Biochemist: Let's put the two sequences down first. The target is fox CD94, a lectin-like receptor of natural killer cells, and this may be one domain of it.
Target: MAVLLTESIQPTLSPGPITELQKGSDCCSCPKRWIGHQCNCYLFFDELKSWTESRDFCASQNSSLLHIQNRDELHFVSSSKRFYWIGVYYSKENGTWLWENGLALSQDLLQKIQTFDAKKCVIYSSSHSVLDVSCEDKHSFICKQELM
Starting nanobody: QVQLQESGGGLVQAGGSLRLSCAASGGTISDYNMGWFRQAPGKEREFVAASFRSGGSTYYADSVRGRFTISRDNAKNTVYLEMNSLKPEDTAVYYCAAERVGGSGPDDGGGDFFWGQGTQVTVSS

The predicted pose of the binder on its target:
Amino acid sequence: MAVLLTESIQPTLSPGPITELQKGSDCCSCPKRWIGHQCNCYLFFDELKSWTESRDFCASQNSSLLHIQNRDELHFVSSSKRFYWIGVYYSKENGTWLWENGLALSQDLLQKIQTFDAKKCVIYSSSHSVLDVSCEDKHSFICKQELM
Amino acid sequence: QVQLQESGGGLVQAGGSLRLSCAASGGTISDYNMGWFRQAPGKEREFVAASFRSGGSTYYADSVRGRFTISRDNAKNTVYLEMNSLKPEDTAVYYCAAERVGGSGPDDGGGDFFWGQGTQVTVSS
Repeated sequence: MAVLLTESIQPTLSPGPITELQKGSDCCSCPKRWIGHQCNCYLFFDELKSWTESRDFCASQNSSLLHIQNRDELHFVSSSKRFYWIGVYYSKENGTWLWENGLALSQDLLQKIQTFDAKKCVIYSSSHSVLDVSCEDKHSFICKQELM
Repeated sequence: QVQLQESGGGLVQAGGSLRLSCAASGGTISDYNMGWFRQAPGKEREFVAASFRSGGSTYYADSVRGRFTISRDNAKNTVYLEMNSLKPEDTAVYYCAAERVGGSGPDDGGGDFFWGQGTQVTVSS
């Protein structure tokens, strides 16, 4: 199957292969170089950036840093086997790490984060593993666009 | 492109110690985030330890923190995993991994996470 996907793209990215545009399904039609899964669109971005740079890049693409909602999504993103920034922050008010949409991280999906330092950012490192690390470290990341 | 070769695995009694080595060639480890992962039969590969280039920070999975230590020797272009107080559940194939730091550019593909061949560690009770 060939899909032509288009979106605002940073100058440093090469275009993916020419693909036929897929339309008319219950799943989303994703921009060029974005991968569709379960009616969400994902951009796996291999250039390493700090957490803030990664978040800002995703925002510039009308998207957000990855937030993992269920086991199928966790399995899907784990196939790349990289260190990825994910879209969490430490909520001093709630005393825990939350996805940027305000929901708590599920211990059933991900290992509990080992420290609670609001100055830290979180990477996903492999099956169910998350680490709080320096936000200035450079890592790959995944942008996610949700359908309504 | 970097190539990684693990060594130092073997059979050890519970409570014992091993040191794994990961020799790199075709690249300089100071340009990479380095890590150790492991895979037991029938299970997915899991994170063990990481040494990030920036600041020399090290990180460990809960199951090994306090028992394992990752370190680098830039002169030998080698990364180590010191494993102490070994338990039977540490039995696995241990893989060294390298993630290139800095923009890799569009032509490096999504696979710029380089893996070694693995070395078997078996901990007997």

Structural biologist: The site has three parts. One is the strand L43, F44 and F45, running into the loop D46, E47 and L48. Beside it is the basic patch K81 and R82, with F83. The third runs from I123 through S125 to S134, then D137 and H139. All of this is modelling: the poses, contacts and rankings are predictions, and no experiment stands behind them.

Biochemist: Start with the double mutant Y59L+F113H. Y59 is in CDR2 and F113 in CDR3. Does it make the binder bind the target better?

Structural biologist: No, it is predicted to bind worse, so the starting design remains the working design. Neither version settles into a trustworthy pose, so there are no contacts to explain the drop. Leucine does lose tyrosine's ring and hydroxyl, and histidine is more polar than phenylalanine, but blaming either change would be a guess.

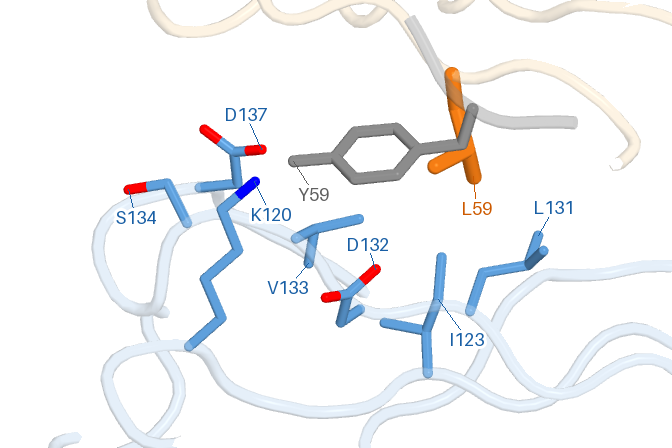
Close-up of Y59L, with the old side chain in gray, the new one in orange and target residues, including L131, V133 and D137, in blue. The close-ups each come from a single predicted structure, whose polar contacts are dashed; the description keeps to bonds found in a majority of the models.

Biochemist: Next is Y59F+G111A: the same CDR2 tyrosine, plus a CDR3 glycine. Which direction does the affinity for the target move?

Structural biologist: Downward, by prediction, and the mutant is dropped. Y59F removes only a hydroxyl, and G111A adds only a methyl group. The pose is still unsettled, so the model can't say which one hurts.

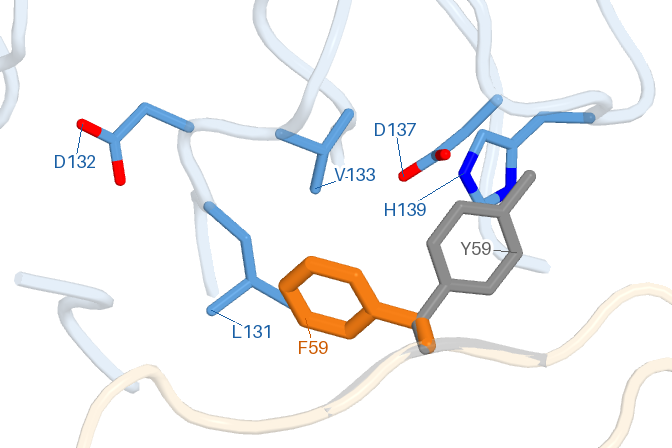
Close-up of Y59F, the old binder laid onto the new pose, with L131, V133, D137 and H139 among the target residues drawn.

Biochemist: D107S is a single mutation in CDR3, an acid replaced by a small polar residue. What happens to binding?

Structural biologist: It likely goes up, and S107 joins the working design. The complex now has a readable pose. S107 pairs backbone to backbone with the target's F44, and it also hydrogen-bonds to D46 and sits against it. We can't see what D107 did before. A likely reason for the gain is that an aspartate here would put negative charge next to the target's own acid, D46.

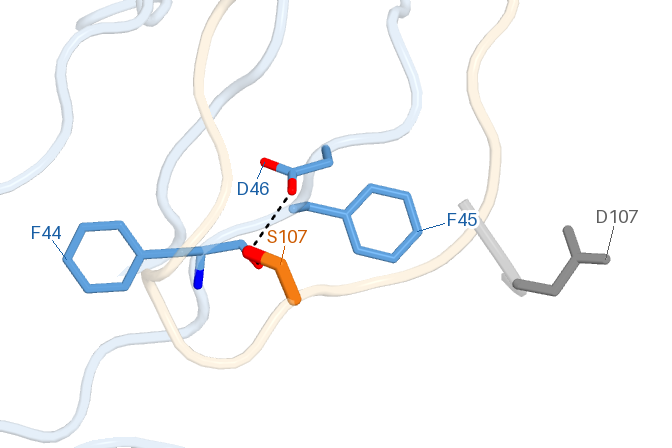
Close-up of D107S, the old binder laid onto the new pose, with target residues F44, F45 and D46.

Biochemist: R100Y+G109N changes two more CDR3 positions. Is that mutant better, worse, or the same as the working design for binding the target?

Structural biologist: Better, as modelled, and both mutations are carried forward. R100 was only brushing L48, whereas Y100 makes a backbone hydrogen bond to R82. N109 has no more than a light touch on I35, much as G109 had. Elsewhere, Y59 gains a hydrogen bond to D137 but loses its packing on L131, and F113 pairs with K81 through the backbone. Taking a positive charge away from the neighbourhood of R82 may help, but the two mutations are never separated.

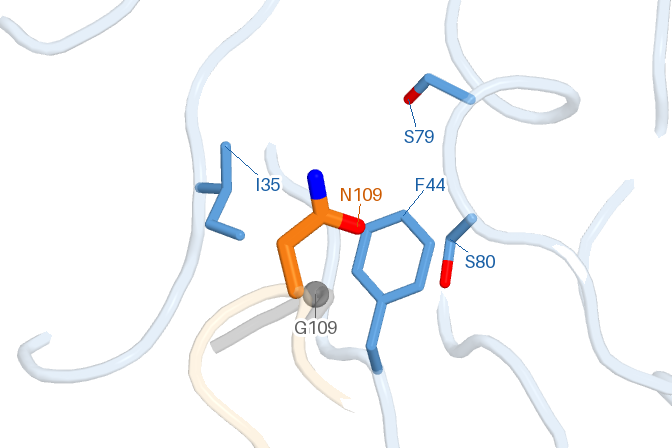
Close-up of G109N, with target residues I35, F44, S79 and S80.

Biochemist: Now G105Y+D108R, again in CDR3. Does this pair improve binding?

Structural biologist: No, the prediction is weaker binding, and the working design stands. G105 had been pairing with D46 through the backbone, and Y105 holds nothing steadily. R108 finds no partner either, though D108 had only grazed I35. Y100 also loses its bond to R82, and F37 its packing on F83. The new contacts, such as a salt bridge from D62 to the target's K112, don't compensate. Tyrosine may simply be too bulky where glycine fitted.

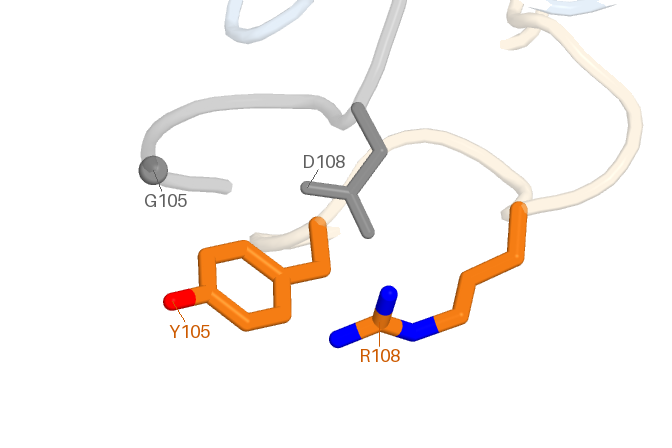
Close-up of G105Y and D108R, the old binder laid onto the new pose, with no target residue close enough to be drawn.

Biochemist: S104G trims a CDR3 side chain down to hydrogen. Which way does affinity move?

Structural biologist: Downward in the model, so S104 stays. The serine itself does little, sitting lightly near D46 and E47. The larger losses are next door: Y100 lets go of R82, G105 of D46, and P106 of L43. Glycine is more flexible, so the loop may hold its shape less well.

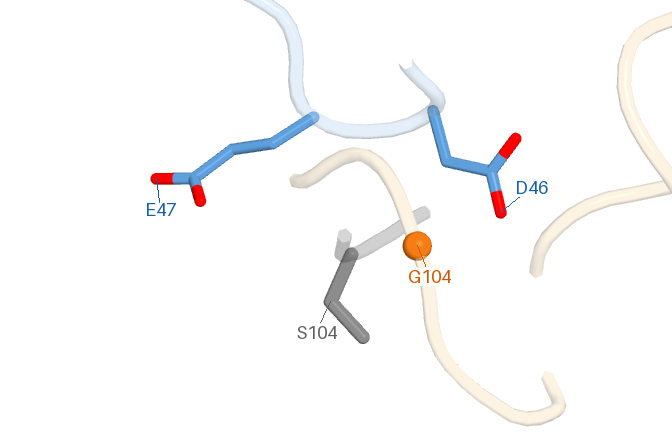
Close-up of S104G, with target residues D46 and E47.

Biochemist: S54E+D112W pairs a CDR2 mutation with a CDR3 one. What happens to binding in that variant?

Structural biologist: It likely goes down, and by a lot; the mutant is rejected. S54 had packed on K138, and D112 had sat loosely by K81 and R82. With both changed, the model no longer finds a pose it trusts. An acid near K138 looks reasonable on charge, so the large tryptophan is the easier suspect, but this pair can't prove it.

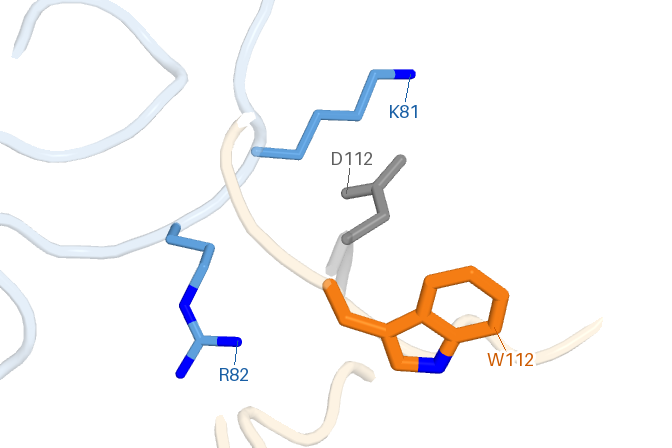
Close-up of D112W, with target residues K81 and R82.

Biochemist: S54T makes a much gentler change at that CDR2 position. Better, worse, or the same?

Structural biologist: About the same, by prediction, so S54 is kept. The threonine loses the serine's packing on K138, yet the ranking hardly moves. That contact seems to contribute little.

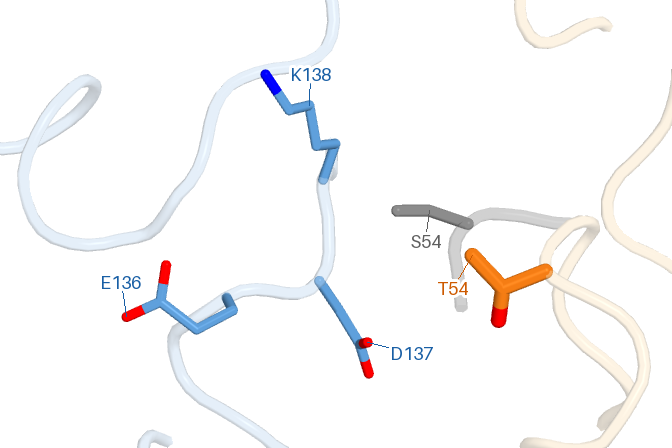
Close-up of S54T, with target residues E136, D137 and K138.

Biochemist: G111R+D112N alters two neighbours in CDR3. Does the binder bind better with them?

Structural biologist: No, it is expected to bind worse, and neither is kept. G111 lay close to several residues, K81 and R82 among them, while R111 has no steady contact. N112 still lingers near R82. The whole pose shifts: Y59 gives up D137 for L131, E99 loses its packing on R82, and Y100 its bond there. The likely problem is charge, since this pair adds a positive group and removes a negative one beside two basic residues.

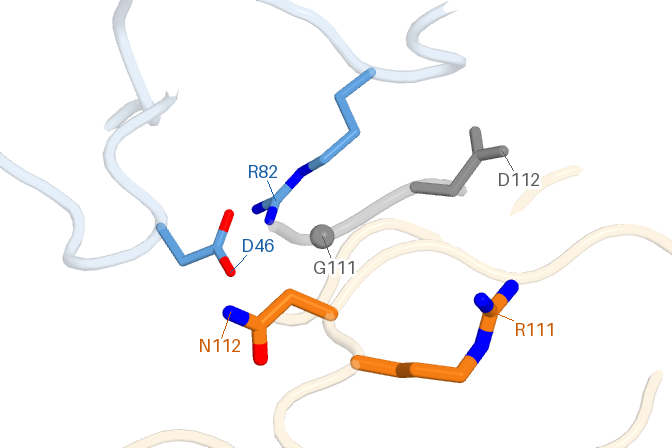
Close-up of G111R and D112N, the old binder laid onto the new pose, with target residues D46 and R82.

Biochemist: P106F+D112E puts an aromatic ring in place of a CDR3 proline and lengthens the acid at 112. Which direction does affinity take?

Structural biologist: Downward again in the prediction, so P106 and D112 remain. P106 packs on R33, L43 and F45; F106 keeps the last two but loses R33. E112 stays as loosely placed as D112 was, and F47 even gains a backbone hydrogen bond to S127. These contacts don't really account for the drop.

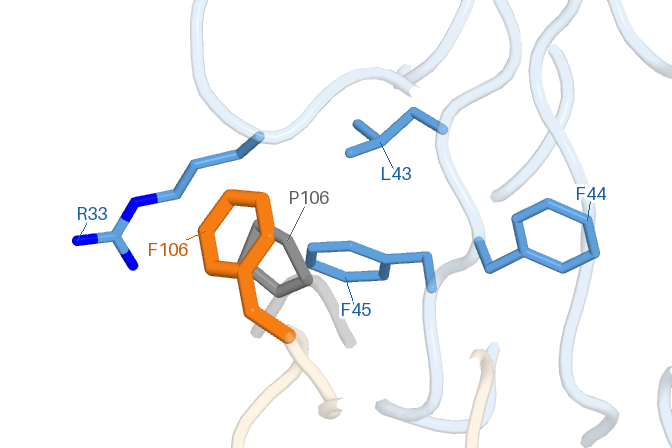
Close-up of P106F, with target residues R33, L43, F44 and F45.

Biochemist: D112Y tests that CDR3 position alone. What happens to binding?

Structural biologist: It likely falls sharply, and the working design is unchanged. Y112 actually gains a contact, packing on D46, and F37 and F47 pick up S127 and S129. But F113, right beside it, loses its backbone pairing with K81. A bulky ring at 112 probably disturbs its neighbour, and new contacts don't guarantee a better ranking.

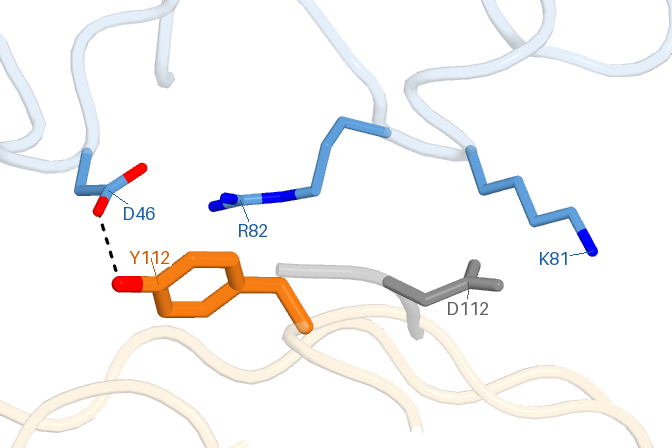
Close-up of D112Y, with target residues D46, K81 and R82.

Biochemist: Y59F+S104F returns to the CDR2 tyrosine and adds a ring in CDR3. How does it compare with the working design?

Structural biologist: Much worse, according to the model, and it goes no further. Y59 packs on V133, and its side chain hydrogen-bonds to the backbone of S134 and to D137. Phenylalanine has no hydroxyl, so it can't make those bonds. S104 had only a light touch on D46 and E47, but F104 is far larger. The settled pose is lost, and the blame can't be divided.

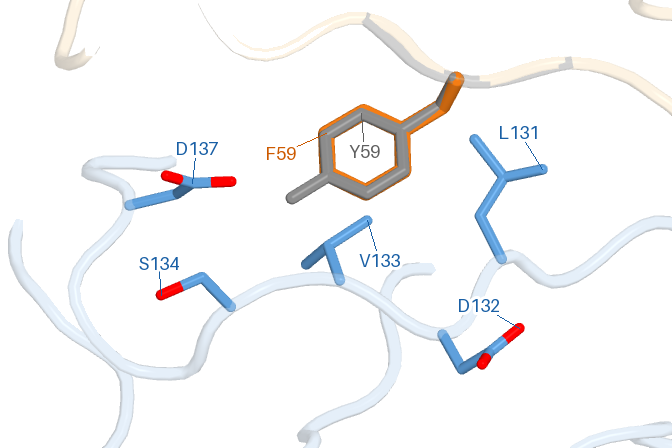
Close-up of Y59F, the variant laid onto the earlier design's pose, with V133, S134 and D137 among the target residues drawn.

Biochemist: E99W swaps a CDR3 acid for a big aromatic. Does that make the binder bind better?

Structural biologist: No, predicted binding drops steeply, and E99 stays. E99 forms a salt bridge with R82, packs on R82 and F83, and hydrogen-bonds to the backbone of F83. Tryptophan carries no charge to answer R82, which probably explains much of the loss. No dependable pose remains.

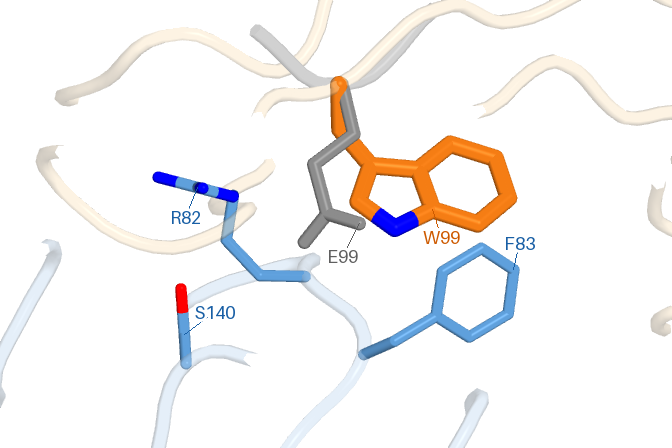
Close-up of E99W, the variant laid onto the earlier design's pose, with target residues R82, F83 and S140.

Biochemist: G103H+D112G adds a side chain at one CDR3 position and removes one at another. Which way does affinity go?

Structural biologist: Upward, by prediction, and both mutations enter the working design. G103 was merely near D46 and E47, while H103 packs on D46. G112 remains loosely close to K81 and R82, so the acid there seems dispensable in this pairing. G105 also gains backbone hydrogen bonding with E47. Histidine can suit an acidic neighbour, which may be part of the gain, but the two are not tested apart.

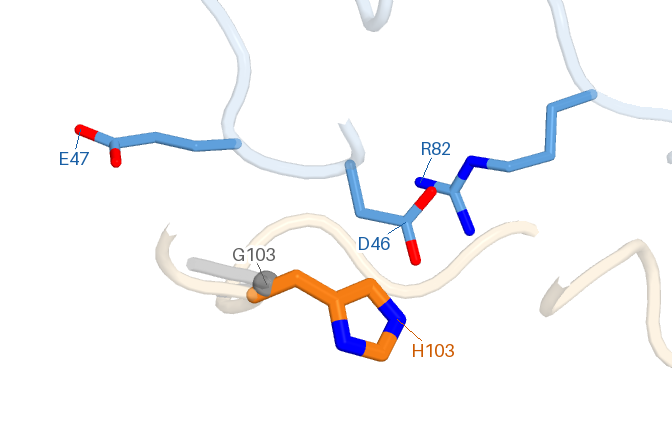
Close-up of G103H, with target residues D46, E47 and R82.

Biochemist: Y59R+F113Q replaces an aromatic in CDR2 and another in CDR3. What happens to binding?

Structural biologist: It likely goes down, and far down, so both aromatics stay. Arginine might have been expected to like D137, but the model finds no reliable pose. F113 had packed on K81, R82 and F83 as well as pairing with K81, and glutamine offers no ring to pack there. Either loss could matter.

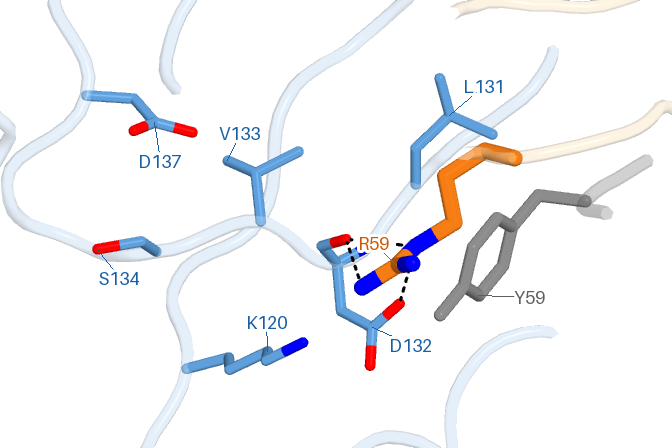
Close-up of Y59R, with L131, V133, S134 and D137 among the target residues drawn.

Biochemist: So what is the best design overall?

Structural biologist: The one carrying R100Y, G103H, D107S, G109N and D112G. It is predicted to be far better than the start, with moderate confidence in the interface.
Best design: QVQLQESGGGLVQAGGSLRLSCAASGGTISDYNMGWFRQAPGKEREFVAASFRSGGSTYYADSVRGRFTISRDNAKNTVYLEMNSLKPEDTAVYYCAAEYVGHSGPSDNGGGFFWGQGTQVTVSS

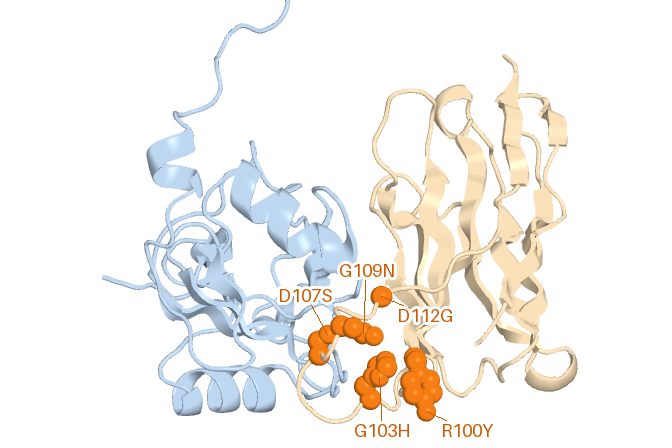
The whole final complex, target in pale blue and binder in pale orange, with the side chains that differ from the start as orange spheres.

Biochemist: What does this target want from a binder, then?

Structural biologist: The predictions favor an acid at 99 to meet R82; that case is clear, because E99W is tested alone. They favor tyrosine at 59, reaching V133, S134 and D137, and phenylalanine at 113, over K81, R82 and F83. Every replacement tried at those two ranks worse, though always alongside a second mutation.

Biochemist: And the rest of CDR3?

Structural biologist: Along F44, D46 and E47, it favors a small polar serine at 107, and probably glycine at 105, where the backbone does the work. S104 is worth keeping, and so, less certainly, are P106 and G111. Histidine at 103 looks useful beside D46, but it arrives together with G112.

Biochemist: What should a designer avoid?

Structural biologist: Large aromatics at 112, shown most cleanly by D112Y, and probably extra positive charge near K81 and R82. Position 54 matters less, since threonine there changes almost nothing. F37, F47 and F52 also pack on F83 in the final model, but none of them is mutated here, so their importance is still an open question.